Researcher: A glutamate sits close to an arginine on the strands of this target, a DUF2589 domain-containing protein from a Polyangiaceae bacterium. An 85-residue minibinder is modelled across them.

The target sequence is: MKDHSKARLANVADRFGRRIQAADHAARPDLEAFCSEFRRVRDATIIPAMRDVGEELLRQSAGGRPIGNTRYAIEIEDQPAPGREAPSVTLRLFLTPRAPHGHRITFTVITRDAVKGPEILAFLEASPPPMDIARFRPDDLTEGVVEQLIVDAVEQIYACAAELPAKP

The starting binder is: DEEEELFEKLRKLVEKYDKEMRKLLMYLLNNKNLSDDEIKEIFEKYNKFRNLAEKYLSGKEEFDEEGEEKLEELFASFIFYAKSL

Modeller: The structures and binding effects discussed here are all inferred by computation, not observed. That pair is target E125 and R104, and both meet R22 on the binder's first helix and Y46 on its second. Binder L29 and F43 cover a hydrophobic patch around target L121 and F123. Each candidate is compared with the parent, the best design so far.

Researcher: Would V14S, N30Q and S58Q compromise the binder's hold?

Modeller: Unlikely; the predicted hold tightens, and this becomes the parent. Near the end of the first helix, Q30 keeps the hydrogen bond to target T108, trades one to the V109 backbone for one to the A86 backbone, and reaches R84. Its extra length may help, though no substitution is isolated. S14 only grazes target H101, as valine does, and position 58 gives up its bond to target R98 and packing against L164.

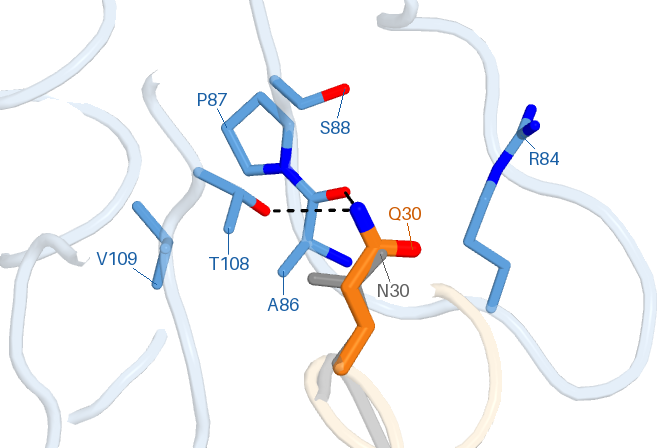
N30Q near target R84, A86, T108 and V109, with the old side chain gray, the new one orange and target residues blue. Each close-up shows one of several predicted models, with close polar atoms joined by dashes; the text counts only contacts that most of the models share.

Researcher: Can you tell me whether E15A, Y27N and Q30M damage the interface?

Modeller: Yes, predicted binding suffers. M30 lies against target L31 and E85 to P87, but its side chain cannot replace glutamine's hydrogen bonds, a plausible cost. On the same helix, A15 nearly loses target H101, while N27 bonds to the backbone of target G83, where tyrosine simply rests.

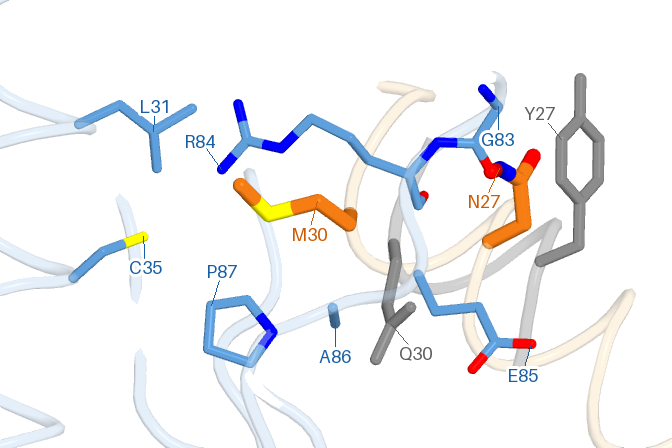
Q30M and Y27N beside target L31, G83 and A86.

Researcher: Suppose R22E and Y46H go in. What happens to binding?

Modeller: It is predicted to fall sharply. Binder R22 forms a salt bridge with target E125 and hydrogen bonds with T90 and T106. E22 pairs with target R92 instead and puts negative charge beside E125, which probably repels it. H46 keeps tyrosine's bond to target E125 but drops the one to R104.

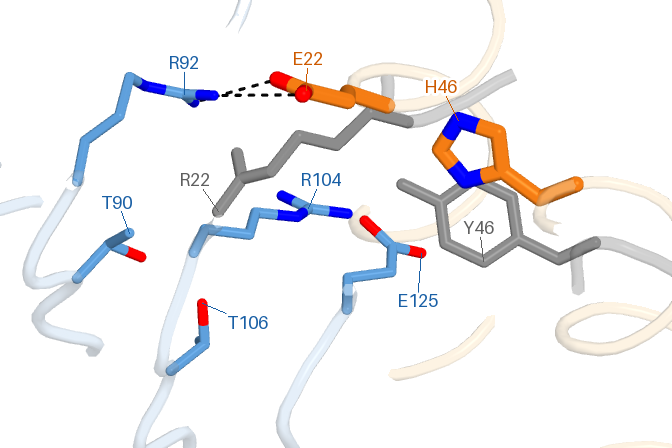
R22E and Y46H among target R92, R104 and E125.

Researcher: Would R22T and L34E loosen the hold?

Modeller: Yes, severely in the prediction, which offers no reliable placement of the binder. Threonine is short and neutral, so I suspect the loss of arginine's network. In the loop between the helices, the parent's L34 bonds to target R112 through its backbone; what glutamate does there is unknown.

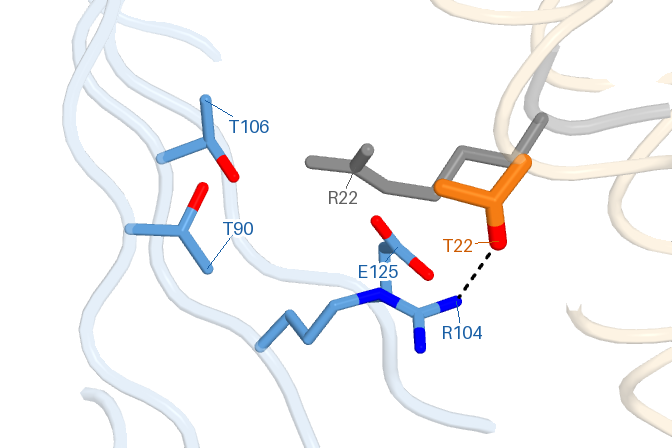
R22T with target T90, R104, T106 and E125.

Researcher: Do R22N, I39W and K60R damage the interface?

Modeller: Yes, computed binding suffers greatly, and the complex is too uncertain to read. Asparagine cannot supply the salt bridge to target E125. Tryptophan adds bulk where the second helix's I39 only skims target I110, and R60 keeps the charge of a loop lysine paired with target E163. Position 22 is again a suspect, but either companion could contribute.

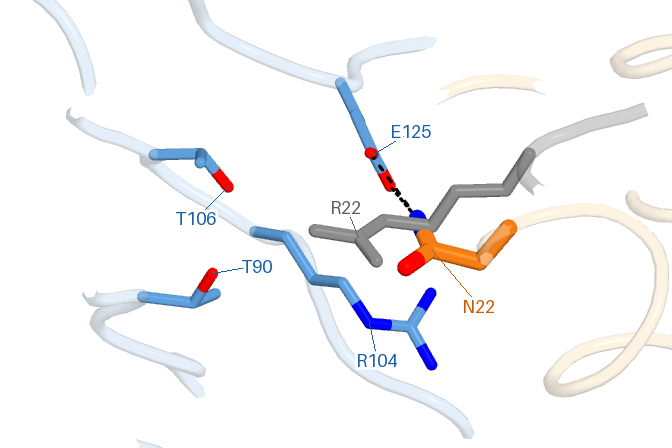
R22N with target T90, T106 and E125.

Researcher: What happens to binding with L29A and F43L?

Modeller: It is expected to decrease. Alanine withdraws from target F123 and hardly reaches L121, while L43 keeps target F123 but loses L121 and I133. Shrinking both side chains probably leaves the hydrophobic patch poorly covered.

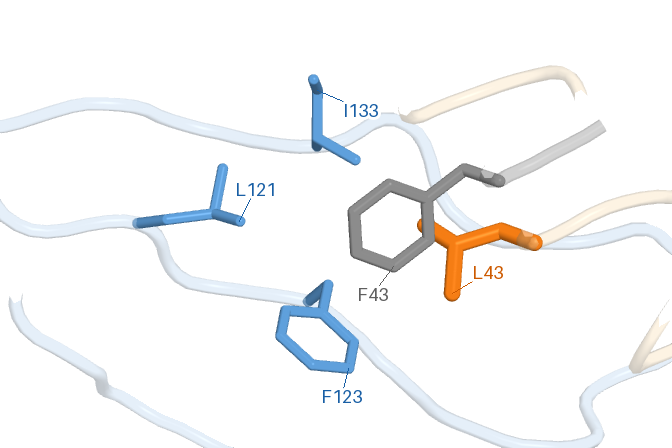
F43L against target L121, F123 and I133.

Researcher: Would E15L and N47S compromise the hold?

Modeller: Unlikely; the modelled hold tightens, and both join the parent. E15 rests on target H101 alone, whereas leucine also covers P100, and a nonpolar side chain plausibly suits those rings. On the second helix, S47 only brushes target M131, but binder F43 and Y46 now settle against that methionine. Either substitution could be helping.

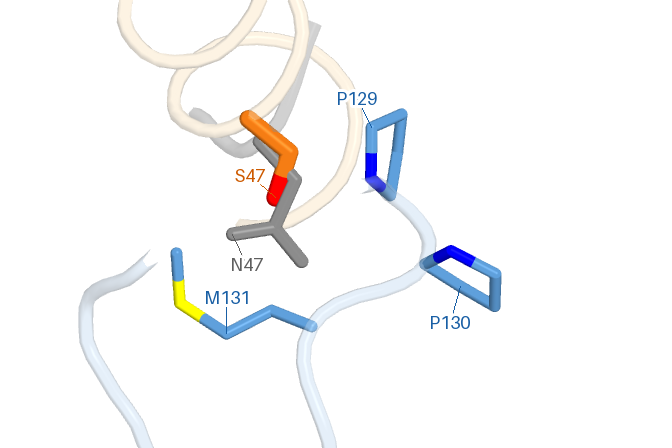
N47S near target P129, P130 and M131.

Researcher: Can you tell whether R11S, F43L and E54D harm the interface?

Modeller: Predicted binding holds about level, so the parent stays. On the first helix, S11 largely lets go of target P100, and on the second, D54 loses the hydrogen bond to target H103. L43 loses target L121 but retains F123, M131 and I133. Leucine seems tolerable here with binder L29 intact.

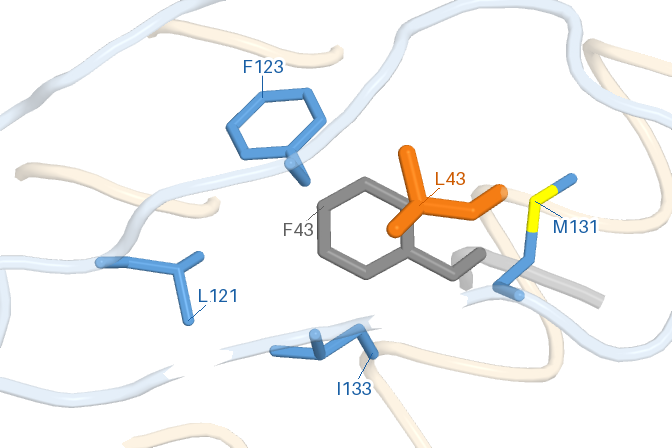
F43L with target L121, F123, M131 and I133.

Researcher: If N51S and Q58A go in, what happens?

Modeller: Computed binding decreases. Both shorten side chains on the second helix. S51 leaves target P129, while A58 contacts target L164 in place of glutamine's faint touches on R98 and P165. Binder L15 also slips off target P100. These small changes do not single out a cause.

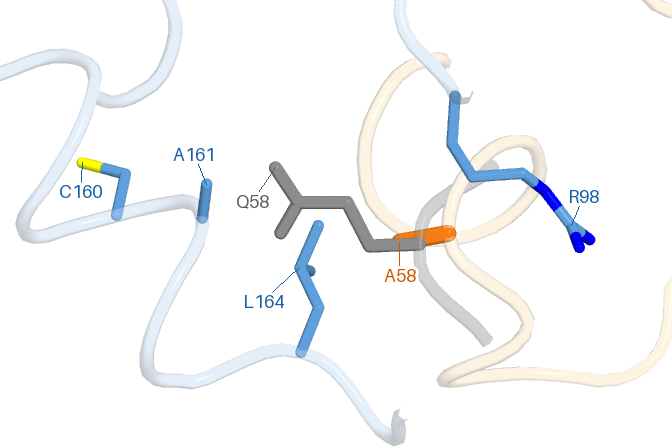
Q58A near target R98, C160 and L164.

Researcher: Would Q30H and R50I weaken the hold?

Modeller: Yes, the predicted hold weakens. H30 preserves the bond to target T108 but not the one to the A86 backbone. On the second helix, R50 bonds to the backbones of target G102 and E125, whereas isoleucine merely leans on A126. Both substitutions remove bonds to the target's backbone, which may be the cost.

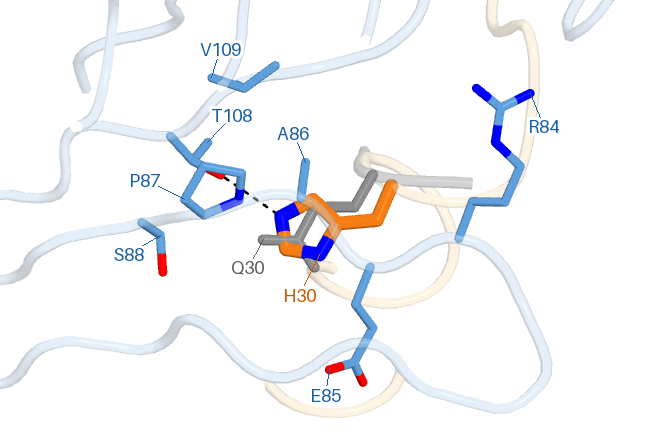
Q30H beside target A86 and T108.

Researcher: Do Q30L, L34F and F43M damage the interface?

Modeller: Yes, binding is expected to suffer. Like methionine, L30 fits against the target loop around A86 without glutamine's side-chain hydrogen bonds. M43 keeps target F123 and M131 but loses L121 and I133, so thinner packing may add to the loss. F34 retains the backbone bond to target R112.

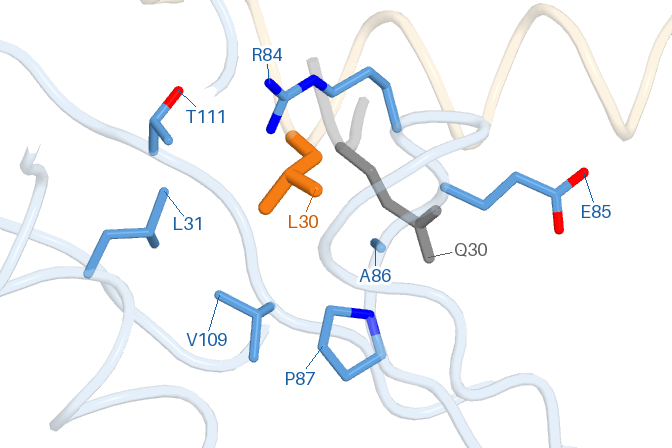
Q30L among target L31, E85, A86 and P87.

Researcher: What becomes of binding with N33L, S47M and Q58F?

Modeller: It drops in the prediction. In the loop, L33 replaces a hydrogen bond to target T111 with nonpolar contact. M47 reaches target S127, and F58 lies against target R98, C160 and L164, but binder Y46 loses its bond to target R104. The added packing apparently fails to repay the lost polar contacts.

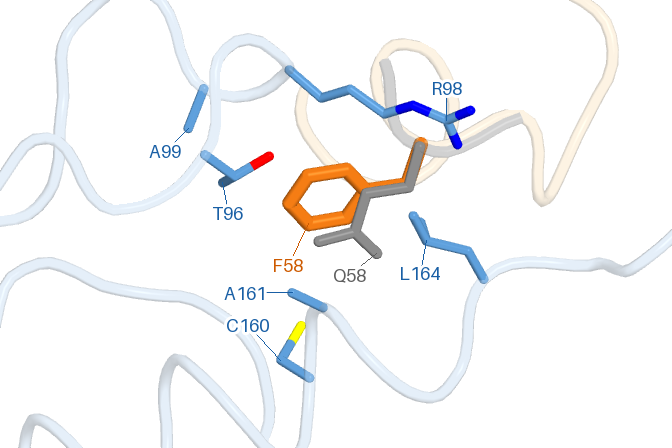
Q58F beside target R98, C160 and L164.

Researcher: Would N51S with E54D compromise the hold?

Modeller: Unlikely; the modelled hold stays about the same, and the parent is kept. S51 again leaves target P129, and D54 loses the bond to target H103 while staying against S127. Both lost contacts look dispensable, which points to Q58A as the likelier liability in the earlier pairing with N51S.

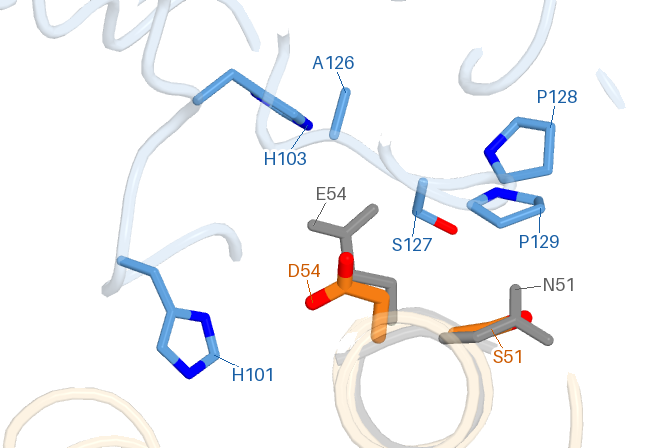
E54D and N51S near target H103, S127 and P129.

Researcher: Can you tell me whether E3A, M26Y and Q58F hurt the interface?

Modeller: Yes, predicted binding suffers badly, and no trustworthy arrangement emerges. The parent's M26, on the first helix, nestles against target T106, T108 and F123, where a rigid tyrosine may not fit. Binder E3 has no lasting target contact, but Q58F also appears in another weaker candidate, so the blame is not settled.

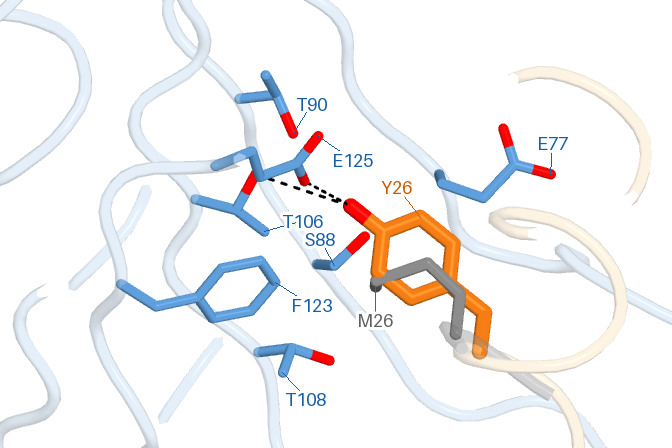
M26Y with target T106, T108 and F123.

Researcher: Suppose the substitutions are L29W, N31W and K60I. What happens?

Modeller: Computed binding decreases steeply. W29 still covers target L121 and F123 and adds I110, and W31 presses on target R84 and A86, where asparagine makes little contact. I60 swaps a bond to the target C160 backbone for contact with L164. Meanwhile binder Q30 and N33 lose their bonds to target A86 and T111, respectively. The two large rings may disturb their neighbours, though the contacts only partly explain so large a fall.

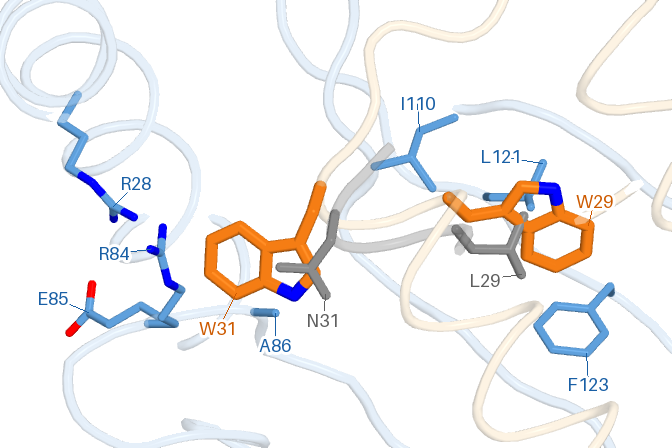
L29W and N31W among target R84, A86, I110, L121 and F123.

Researcher: Would F43L and R50I loosen the hold?

Modeller: Yes, it is predicted to loosen. L43 keeps only target F123 from the hydrophobic patch, and I50 touches target H101 and A126 without arginine's bonds to the backbone. Both candidates carrying R50I fare worse, whereas F43L is tolerated in one setting, so I lean toward the arginine as the greater loss.

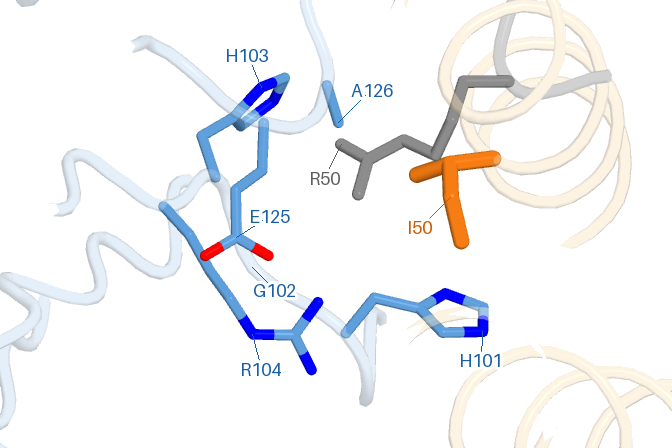
R50I near target H101, G102, E125 and A126.

Researcher: Do K32T, S35K and D36W damage the interface?

Modeller: Yes, modelled binding suffers heavily, and the binder shifts on the target. D36, at the start of the second helix, forms salt bridges with target R112 and R135. Tryptophan loses both and lands on target L121 and F123, while binder L29 leaves L121. Loop positions 32 and 35 go from glancing contacts to none that persist. The aspartate's charge probably helps keep the binder in register.

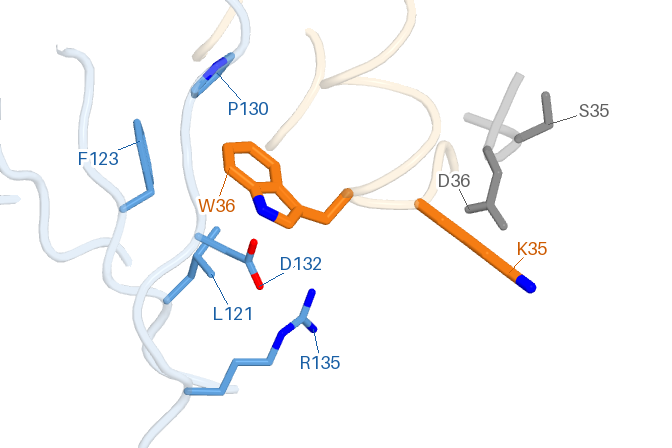
D36W and S35K, with the old binder laid onto the new pose, near target L121, F123 and R135.

Researcher: Which design comes out best overall?

Modeller: The one carrying V14S, E15L, N30Q, N47S and S58Q. It is predicted to bind far better than the start, and its interface is modelled with confidence.

Its sequence is: DEEEELFEKLRKLSLKYDKEMRKLLMYLLQNKNLSDDEIKEIFEKYSKFRNLAEKYLQGKEEFDEEGEEKLEELFASFIFYAKSL

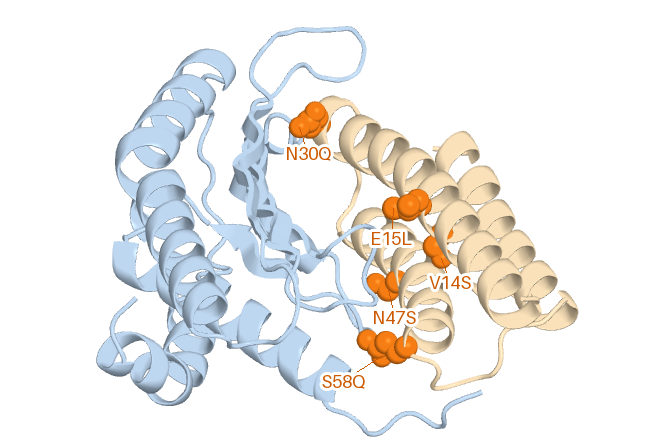
The whole final complex, with the target pale blue, the binder pale orange and side chains that differ from the start as orange spheres.

Researcher: So what does this target want from a binder?

Modeller: Since substitutions come in groups, each position's role is an inference. The predictions favor a polar centre, with binder R22 and Y46 engaging target E125 and R104, and binder R50 bonding to nearby backbone. Beside it they favor hydrophobic M26, L29 and F43 on the binder, gathered around target F123. Toward the edges, they favor glutamine at 30 for target A86 and T108, asparagine at 33 for target T111, aspartate at 36 for target R112 and R135, and leucine at 15 for target P100 and H101.

Binder positions 11, 51 and 54 appear to tolerate shorter polar side chains. The predictions argue against replacing R22 or D36, removing side-chain hydrogen bonds at 30, 33 or 50, shrinking 29 and 43 together, or crowding the first helix with large aromatic rings at 26, 29 and 31.